A binder for this face of the acyl carrier protein from Pseudomonadota has a mixed chemical problem to solve. Exposed hydrophobic side chains lie among acidic ones, so covering the greasy surface risks stripping water from charges that then need new partners.

The target sequence is: MSDTPATPLSRDQIEADLCTILTDMTTDWDLEYDEPINGETRLMADLAFESIDVVQLVVAIEGHFKKRQMHFEHLLMVDGRYVQELQVKQISEFLEKALAA

The starting design, a 92-residue minibinder, is: NSAEEKEKEENRRFNQVFLKFFKEVAKILEKYIERMEEEGADEKEIRKYKKFLKKVQEAIRIIEEDPARKFDKKLMLKFRAELEEVIRKILQ

Here is the predicted structure of the unmutated complex.
């Protein structure tokens, strides 16, 4: 352990960090959604995300994990079209791969 | 390297167009919110426009902190279209 490179962040830790980021982002949004944010939370249906909120989330993720150029288009687009919904667990799965690279 | 600097210059040009637009939108939203408050508009409606203003102000801050930051261009254009519709309703 002491002689190995730093261990990549686990998906669970990434997801916990992501939930904290989302909670901080949405603190003053006056949402009807009143449950703790977790892996099942839907950005659009539960948190009322709009296009600018997705942009701001990407910026917050880049700042928190101190990494740019993670190719978020691979998360946000399927078959040349923007996805209609995202769950937190989909983002944490993407980030696990992107941060390990 | 030359490719990296060319991409940053392209990003700066793209971002400056949006920065100008966002600053104009922020001014319009500020005046509209002030008018709504003076006229005693519904508090839920005022909060809706204050939320838009806050998002626009944050976008301005992000761009000014790193003018060459790469954004997802399609998402930024979509946000612009959403804001243009909001402004159209305000100005009728």
């Amino acid at each position: 352990m002491s002689d190995t490179p730093a261990t990549p962040l686990s998906r669970d830790q990434i997801e916990a960090d992501l939930c904290t980021i989302l909670t901080d982002m949405t603190t003053d949004w006056d949402l009807e959604y009143d449950e703790p944010i977790n892996g099942e939370t839907r950005l659009m249906a539960d948190l009322a995300f709009e296009s600018i909120d997705v942009v701001q989330l990407v910026v917050a993720i880049e700042g928190h994990f101190k990494k740019r150029q993670m190719h978020f288009e691979h998360l946000l687009m399927v078959d040349g079209r923007y996805v209609q919904e995202l769950q937190v667990k989909q983002i944490s799965e993407f980030l696990e791969k992107a941060l390990a690279a | 390297n030359s490719a990296e600097e060319k991409e940053k210059e392209e990003n700066r040009r793209f971002n400056q167009v949006f920065l100008k637009f966002f600053k104009e939108v922020a001014k319009i939203l500020e005046k509209y919110i002030e008018r709504m408050e003076e006229e005693g508009a519904d508090e839920k409606e005022i909060r809706k426009y204050k939320k838009f203003l806050k998002k626009v102000q944050e976008a301005i801050r992000i761009i000014e902190e790193d003018p060459a930051r790469k954004f997802d261009k399609k998402l930024m254009l979509k946000f612009r279209a959403e804001l243009e519709e909001v402004i159209r309703k305000i100005l009728q």

The structures and binding effects described here come from a structure prediction model, so they are presumably reasonable guesses and not measurements. The binder meets the target with its second and third helices and the loop between them. Each candidate is made from, and compared with, the best design so far, called the parent.

The first candidate carries K55T. In helix 2, the binder's Lys55 lies against target Trp29, Ile52 and Asp53, forms salt bridges with Glu50 and Asp53, and shares a backbone hydrogen bond with Gln56. The K55T variant looks like a far worse binder than the parent in the prediction. The model cannot place it reliably, plausibly because threonine has neither the reach nor the charge to engage those acids.

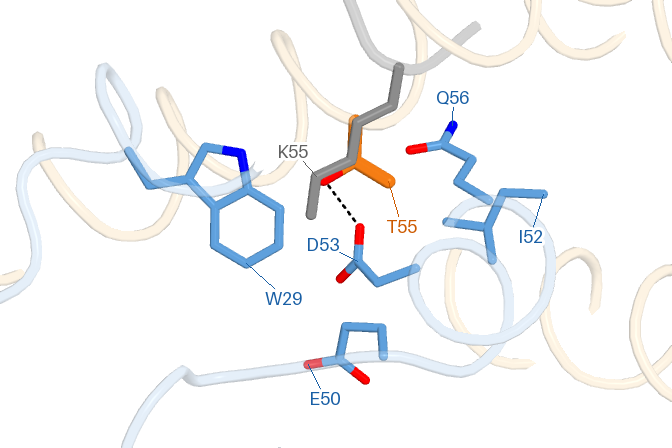
K55T is shown with the old side chain in gray, the new one in orange, and target Trp29, Glu50, Ile52, Asp53 and Gln56 in blue. Only one of the repeated predictions is pictured each time, with dashes for its possible hydrogen bonds; the text counts only contacts that most of the models share.

L75F changes a helix 3 leucine nestled among target Ser51, Val54, Val55 and Tyr82. On assessment, the candidate is predicted to underperform the parent. No dependable bound arrangement emerges, which suggests that a rigid ring fits this space less well than leucine does.

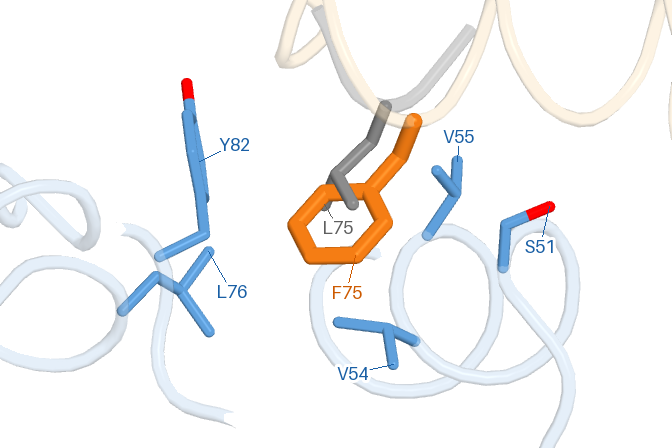
L75F is shown with target Ser51, Val54, Val55, Leu76 and Tyr82.

The binder is next altered by K51L and A68E together. Its Lys51, in helix 2, rests on target Trp29, while its loop residue Ala68 has no lasting contact. The modelled grip tightens, and both mutations are carried forward. Leu51 still rests on the tryptophan and Glu68 finds no steady partner. Leucine may be the better nonpolar match for an indole ring, but neither mutation is tested alone.

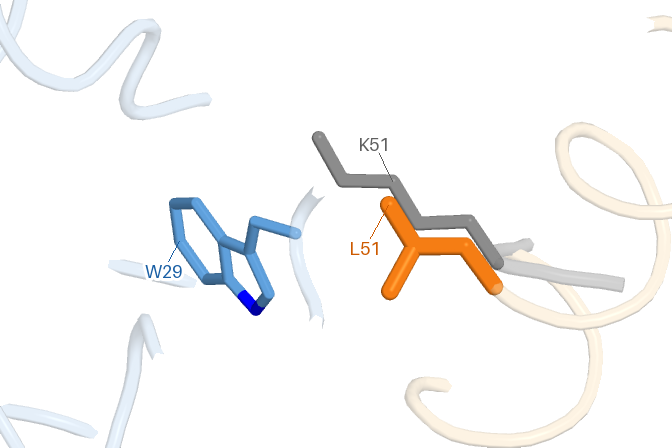
K51L is shown beside target Trp29.

K55F and F79R change both contacting helices. Binder Lys55 engages target Trp29, Asp53 and Gln56, while binder Phe79, in helix 3, touches target Ile52 and has a backbone hydrogen bond with Ser51. Predicted affinity after these mutations stands far below the parent's. The complex is too uncertain to read. Losing a salt bridge or pushing a charge against isoleucine could each be responsible.

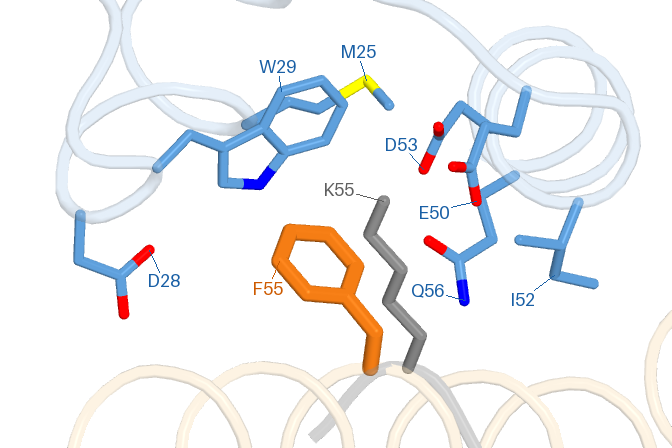
K55F is laid onto the parent's pose, with target residues including Trp29, Ile52, Asp53 and Gln56.

K54R replaces a helix 2 lysine that pairs with target Asp28. In the model, this variant looks like neither a better nor a worse binder than the parent, and the lysine stays. Arginine makes the same salt bridge, so either cation seems adequate. Elsewhere, binder Asp72 loses touch with target Tyr82.

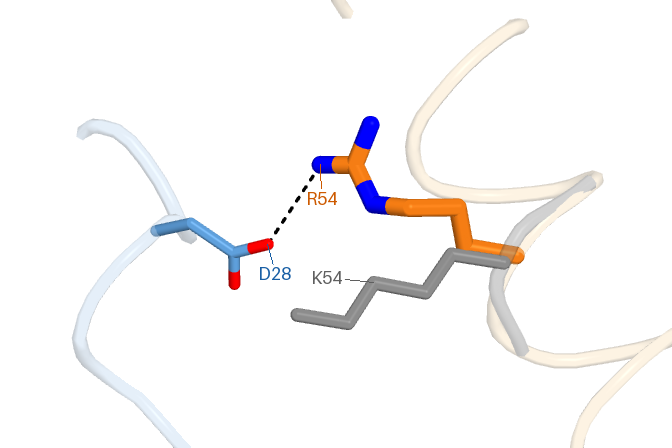
K54R is shown beside target Asp28.

E58K reverses the charge of a helix 2 glutamate that leans on target Gln56. This candidate is predicted to outperform the parent by a wide margin, and takes its place. Lys58 leans on the same glutamine, while binder Lys55 gains packing against target Asp53 and binder Asp72 leaves target Tyr82. No new salt bridge explains so large a gain. The likely cause is longer-range electrostatics, since an acidic surface now faces a positive charge instead of a negative one.

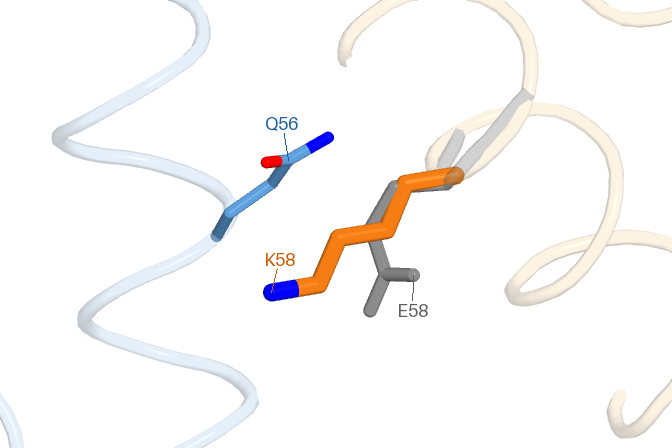
E58K is shown beside target Gln56.

E43P alters a glutamate early in helix 2 that makes no persistent contact with the target. The computed grip stays as it was, and the mutation is not kept. Proline makes no contact either. It often disrupts helices, but is probably tolerated here because a helix's first turn does not need the backbone NH that proline lacks.

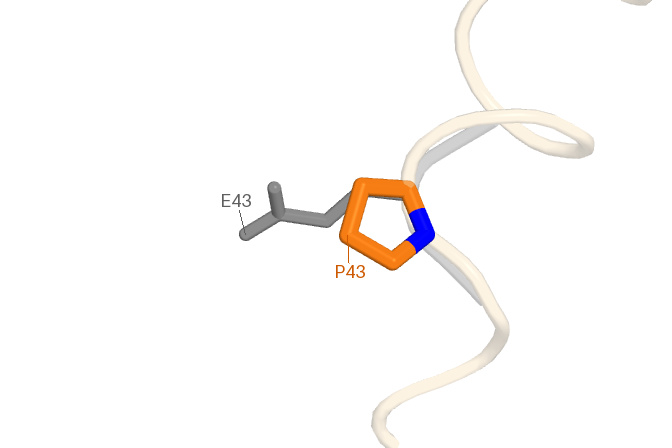
E43P is shown with no target residue near enough to draw.

I62L and R69E come as a pair. Binder Ile62, in helix 2, and Arg69, in the loop, both touch target Val59, and the arginine also pairs with target Glu62 while lying near target Arg68. Expected affinity falls far below the parent's. Leu62 only grazes target Ile52 and Val55, and Glu69 pairs with target Arg68 but sits near the like charge of Glu62. Binder Lys54 and Asp66 lose their salt bridges, while binder Lys44 gains one with target Glu32. The interface appears to shift, and either mutation could contribute.

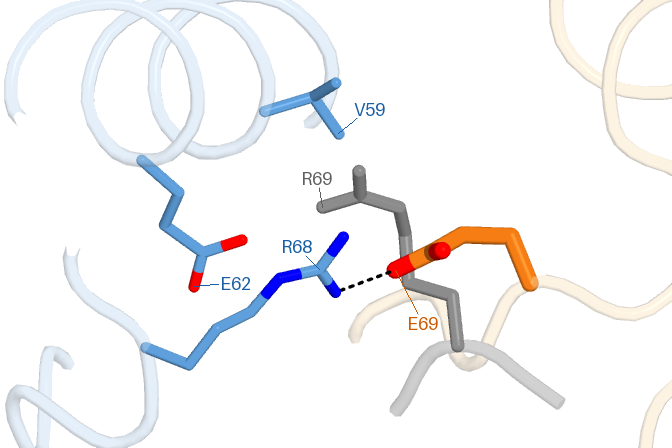
R69E is shown with target Val59, Glu62 and Arg68.

R69D changes only that loop arginine, the partner of target Val59 and Glu62. The variant looks like a much weaker binder than the parent in the prediction. Asp69 pairs with target Arg68, but binder Asp66 loses its own bridge to that residue and binder Ile62 comes off target Val59. Contacts around binder Lys54 and Lys55 also rearrange. An acid here seems sufficient to unsettle the interface, perhaps by competing for an arginine that already has a partner.

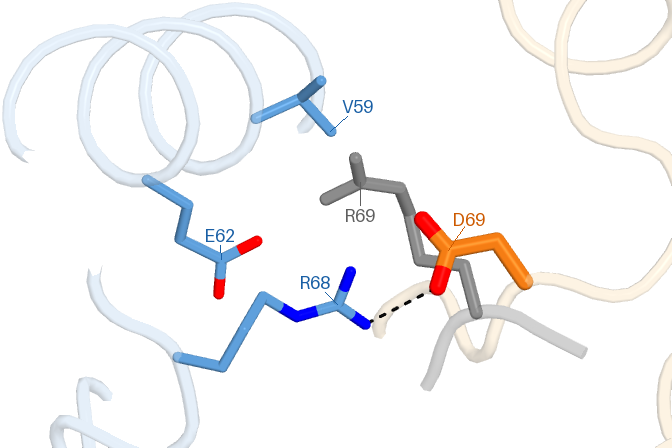
R69D is shown with target Val59, Glu62 and Arg68.

A59M lengthens a helix 2 alanine that scarcely reaches target Ile52 and Gln56. Once assessed, the candidate is expected to outperform the parent, so the mutation is kept. Met59 settles against both residues and against target Val55. Its flexible, nonpolar chain probably fills space that alanine leaves empty.

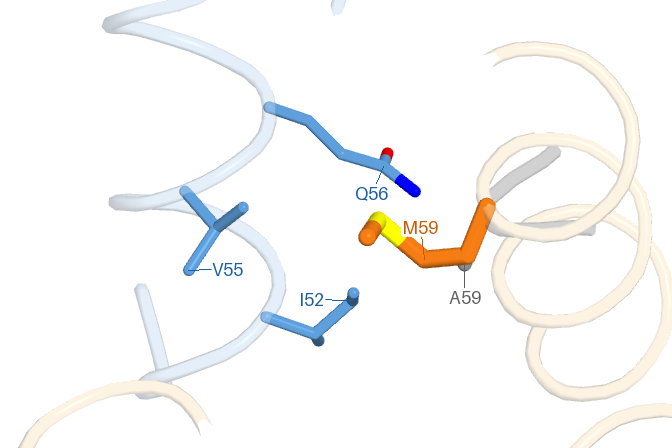
A59M is shown with target Ile52, Val55 and Gln56.

R69Y puts an aromatic ring in place of the loop arginine that touches target Val59 and pairs with Glu62. The predicted grip is unchanged, and the arginine remains. Tyr69 lies against target Val59 and Arg68 and hydrogen bonds to Glu62. Positive charge therefore seems dispensable here. What arginine and tyrosine share, and both acids lack, is that they cover the valine and can donate a hydrogen bond to the glutamate.

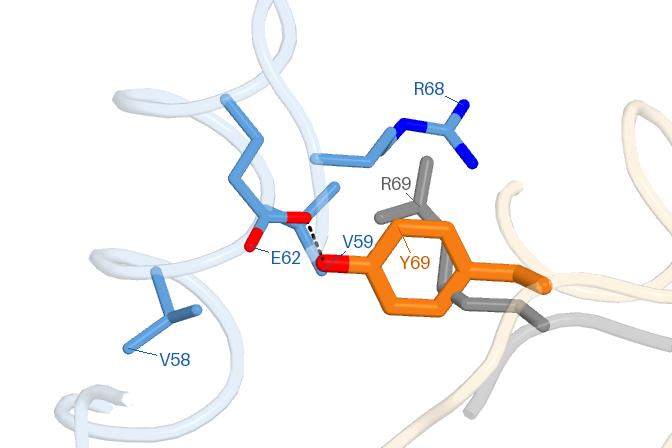
R69Y is shown with target Val58, Val59, Glu62 and Arg68.

D66Y replaces the loop aspartate that forms a salt bridge with target Arg68. Computed affinity after D66Y stands below that of the parent. Tyr66 finds no stable contact, and binder Phe71 slides from target Val55 to Val59. The likely cost is a charge pair given up with nothing in return.

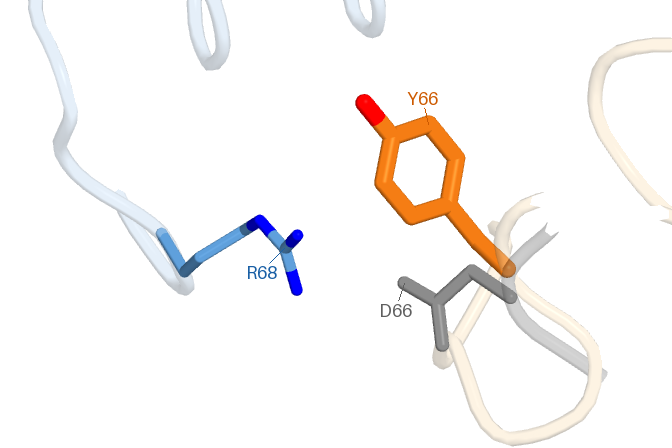
D66Y is shown beside target Arg68.

K55M returns to the binder lysine that, in this parent, touches target Trp29 and Ile52, pairs with Asp53 and has a backbone hydrogen bond with Gln56. As modelled, the variant looks like a far poorer binder than the parent. It has no trustworthy placement on the target. Methionine approximates lysine's long hydrocarbon stem, so the missing charged tip is the probable cause.

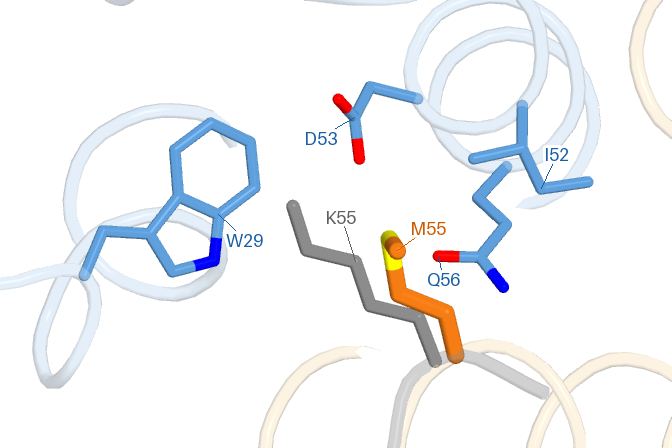
K55M is shown with target Trp29, Ile52, Asp53 and Gln56.

K55H swaps the same lysine, the partner of target Asp53, for a polar ring. The candidate is predicted to underperform the parent severely. His55 keeps the contacts with target Ile52 and Gln56 but not those with Trp29 and Asp53, and binder Leu75 and Glu82 lose hydrogen bonds to target Tyr82 and Ser51, respectively. Shorter and mostly neutral, histidine apparently cannot stand in for the ion pair.

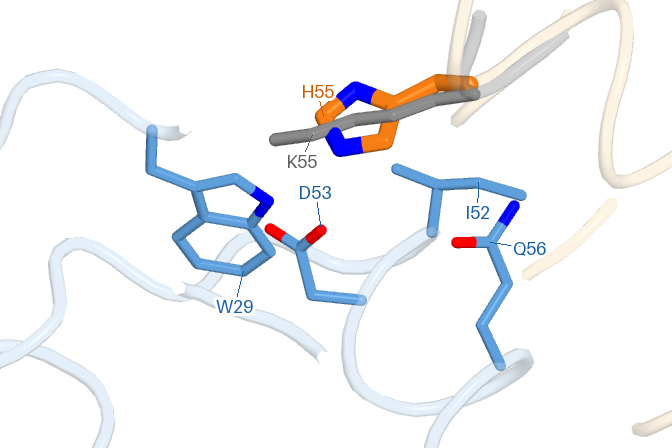
K55H is shown with target Trp29, Ile52, Asp53 and Gln56.

With K55Y, the lysine lying between target Trp29, Ile52 and Asp53 gives way to a ring with a hydroxyl tip. The binder's modelled grip is greatly loosened. There is no reliable structure to inspect, but the result fits the idea that bulk and hydrogen bonding cannot replace a positive charge here.

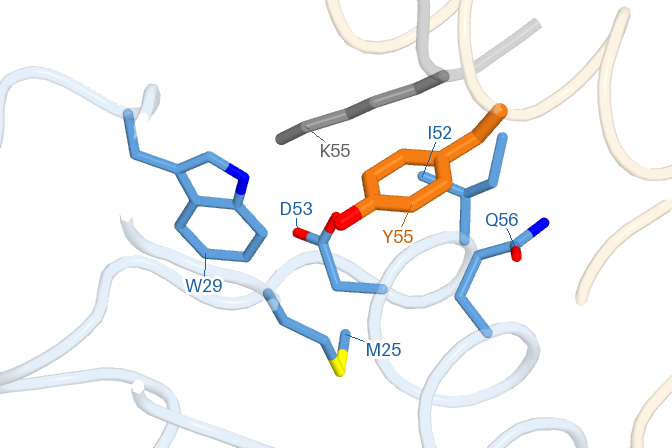
K55Y is shown with target Met25, Trp29, Ile52, Asp53 and Gln56.

F79V shrinks the helix 3 phenylalanine that rests on target Ile52. Predicted affinity after F79V stands above the parent's, and the mutation is adopted. Val79 touches both target Ser51 and Ile52, and binder Glu82 gains a hydrogen bond to the backbone of that serine. The smaller side chain may let the helix seat more closely.

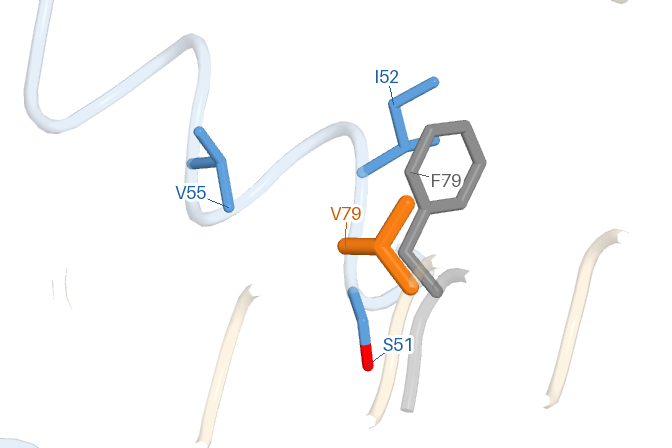
F79V is shown with target Ser51, Ile52 and Val55.

The best design of the series combines K51L, E58K, A59M, A68E and F79V, and is predicted to bind far better than the start.

Its sequence is: NSAEEKEKEENRRFNQVFLKFFKEVAKILEKYIERMEEEGADEKEIRKYKLFLKKVQKMIRIIEEDPERKFDKKLMLKVRAELEEVIRKILQ

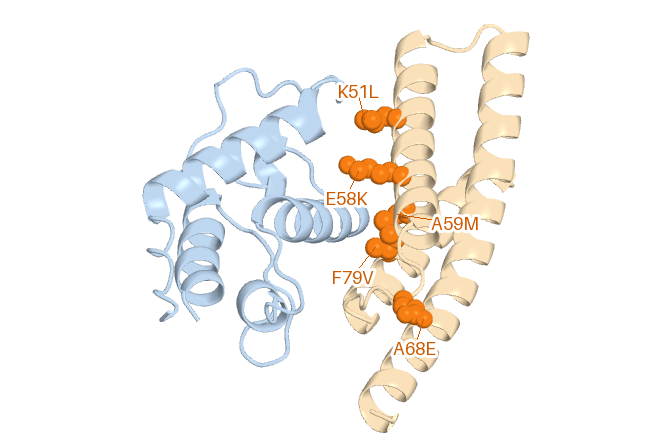
The whole final complex is shown with the target in pale blue, the binder in pale orange, and side chains that differ from the start as orange spheres.

Against this target, the predictions favor well-fitted nonpolar packing bordered by complementary charges. On helix 2, they call most clearly for Lys55 opposite target Asp53, since every replacement tried fares much worse. They also prefer lysine to glutamate at binder position 58 and accept lysine or arginine at 54. Over the target's stretch from Ser51 to Gln56, size matters in both directions: the binder does better with methionine than alanine at 59, but with leucine at 75 and valine at 79 rather than phenylalanine. Binder Leu51 on target Trp29 is supported only in company with Glu68.

In the binder's loop, the predictions favor Asp66 facing target Arg68, and arginine or tyrosine at 69 to span target Val59 and Glu62. The things to avoid on the binder are an uncharged residue at 55, an acid at 58 or 69, extra bulk at 75, and loss of the salt bridge at 66.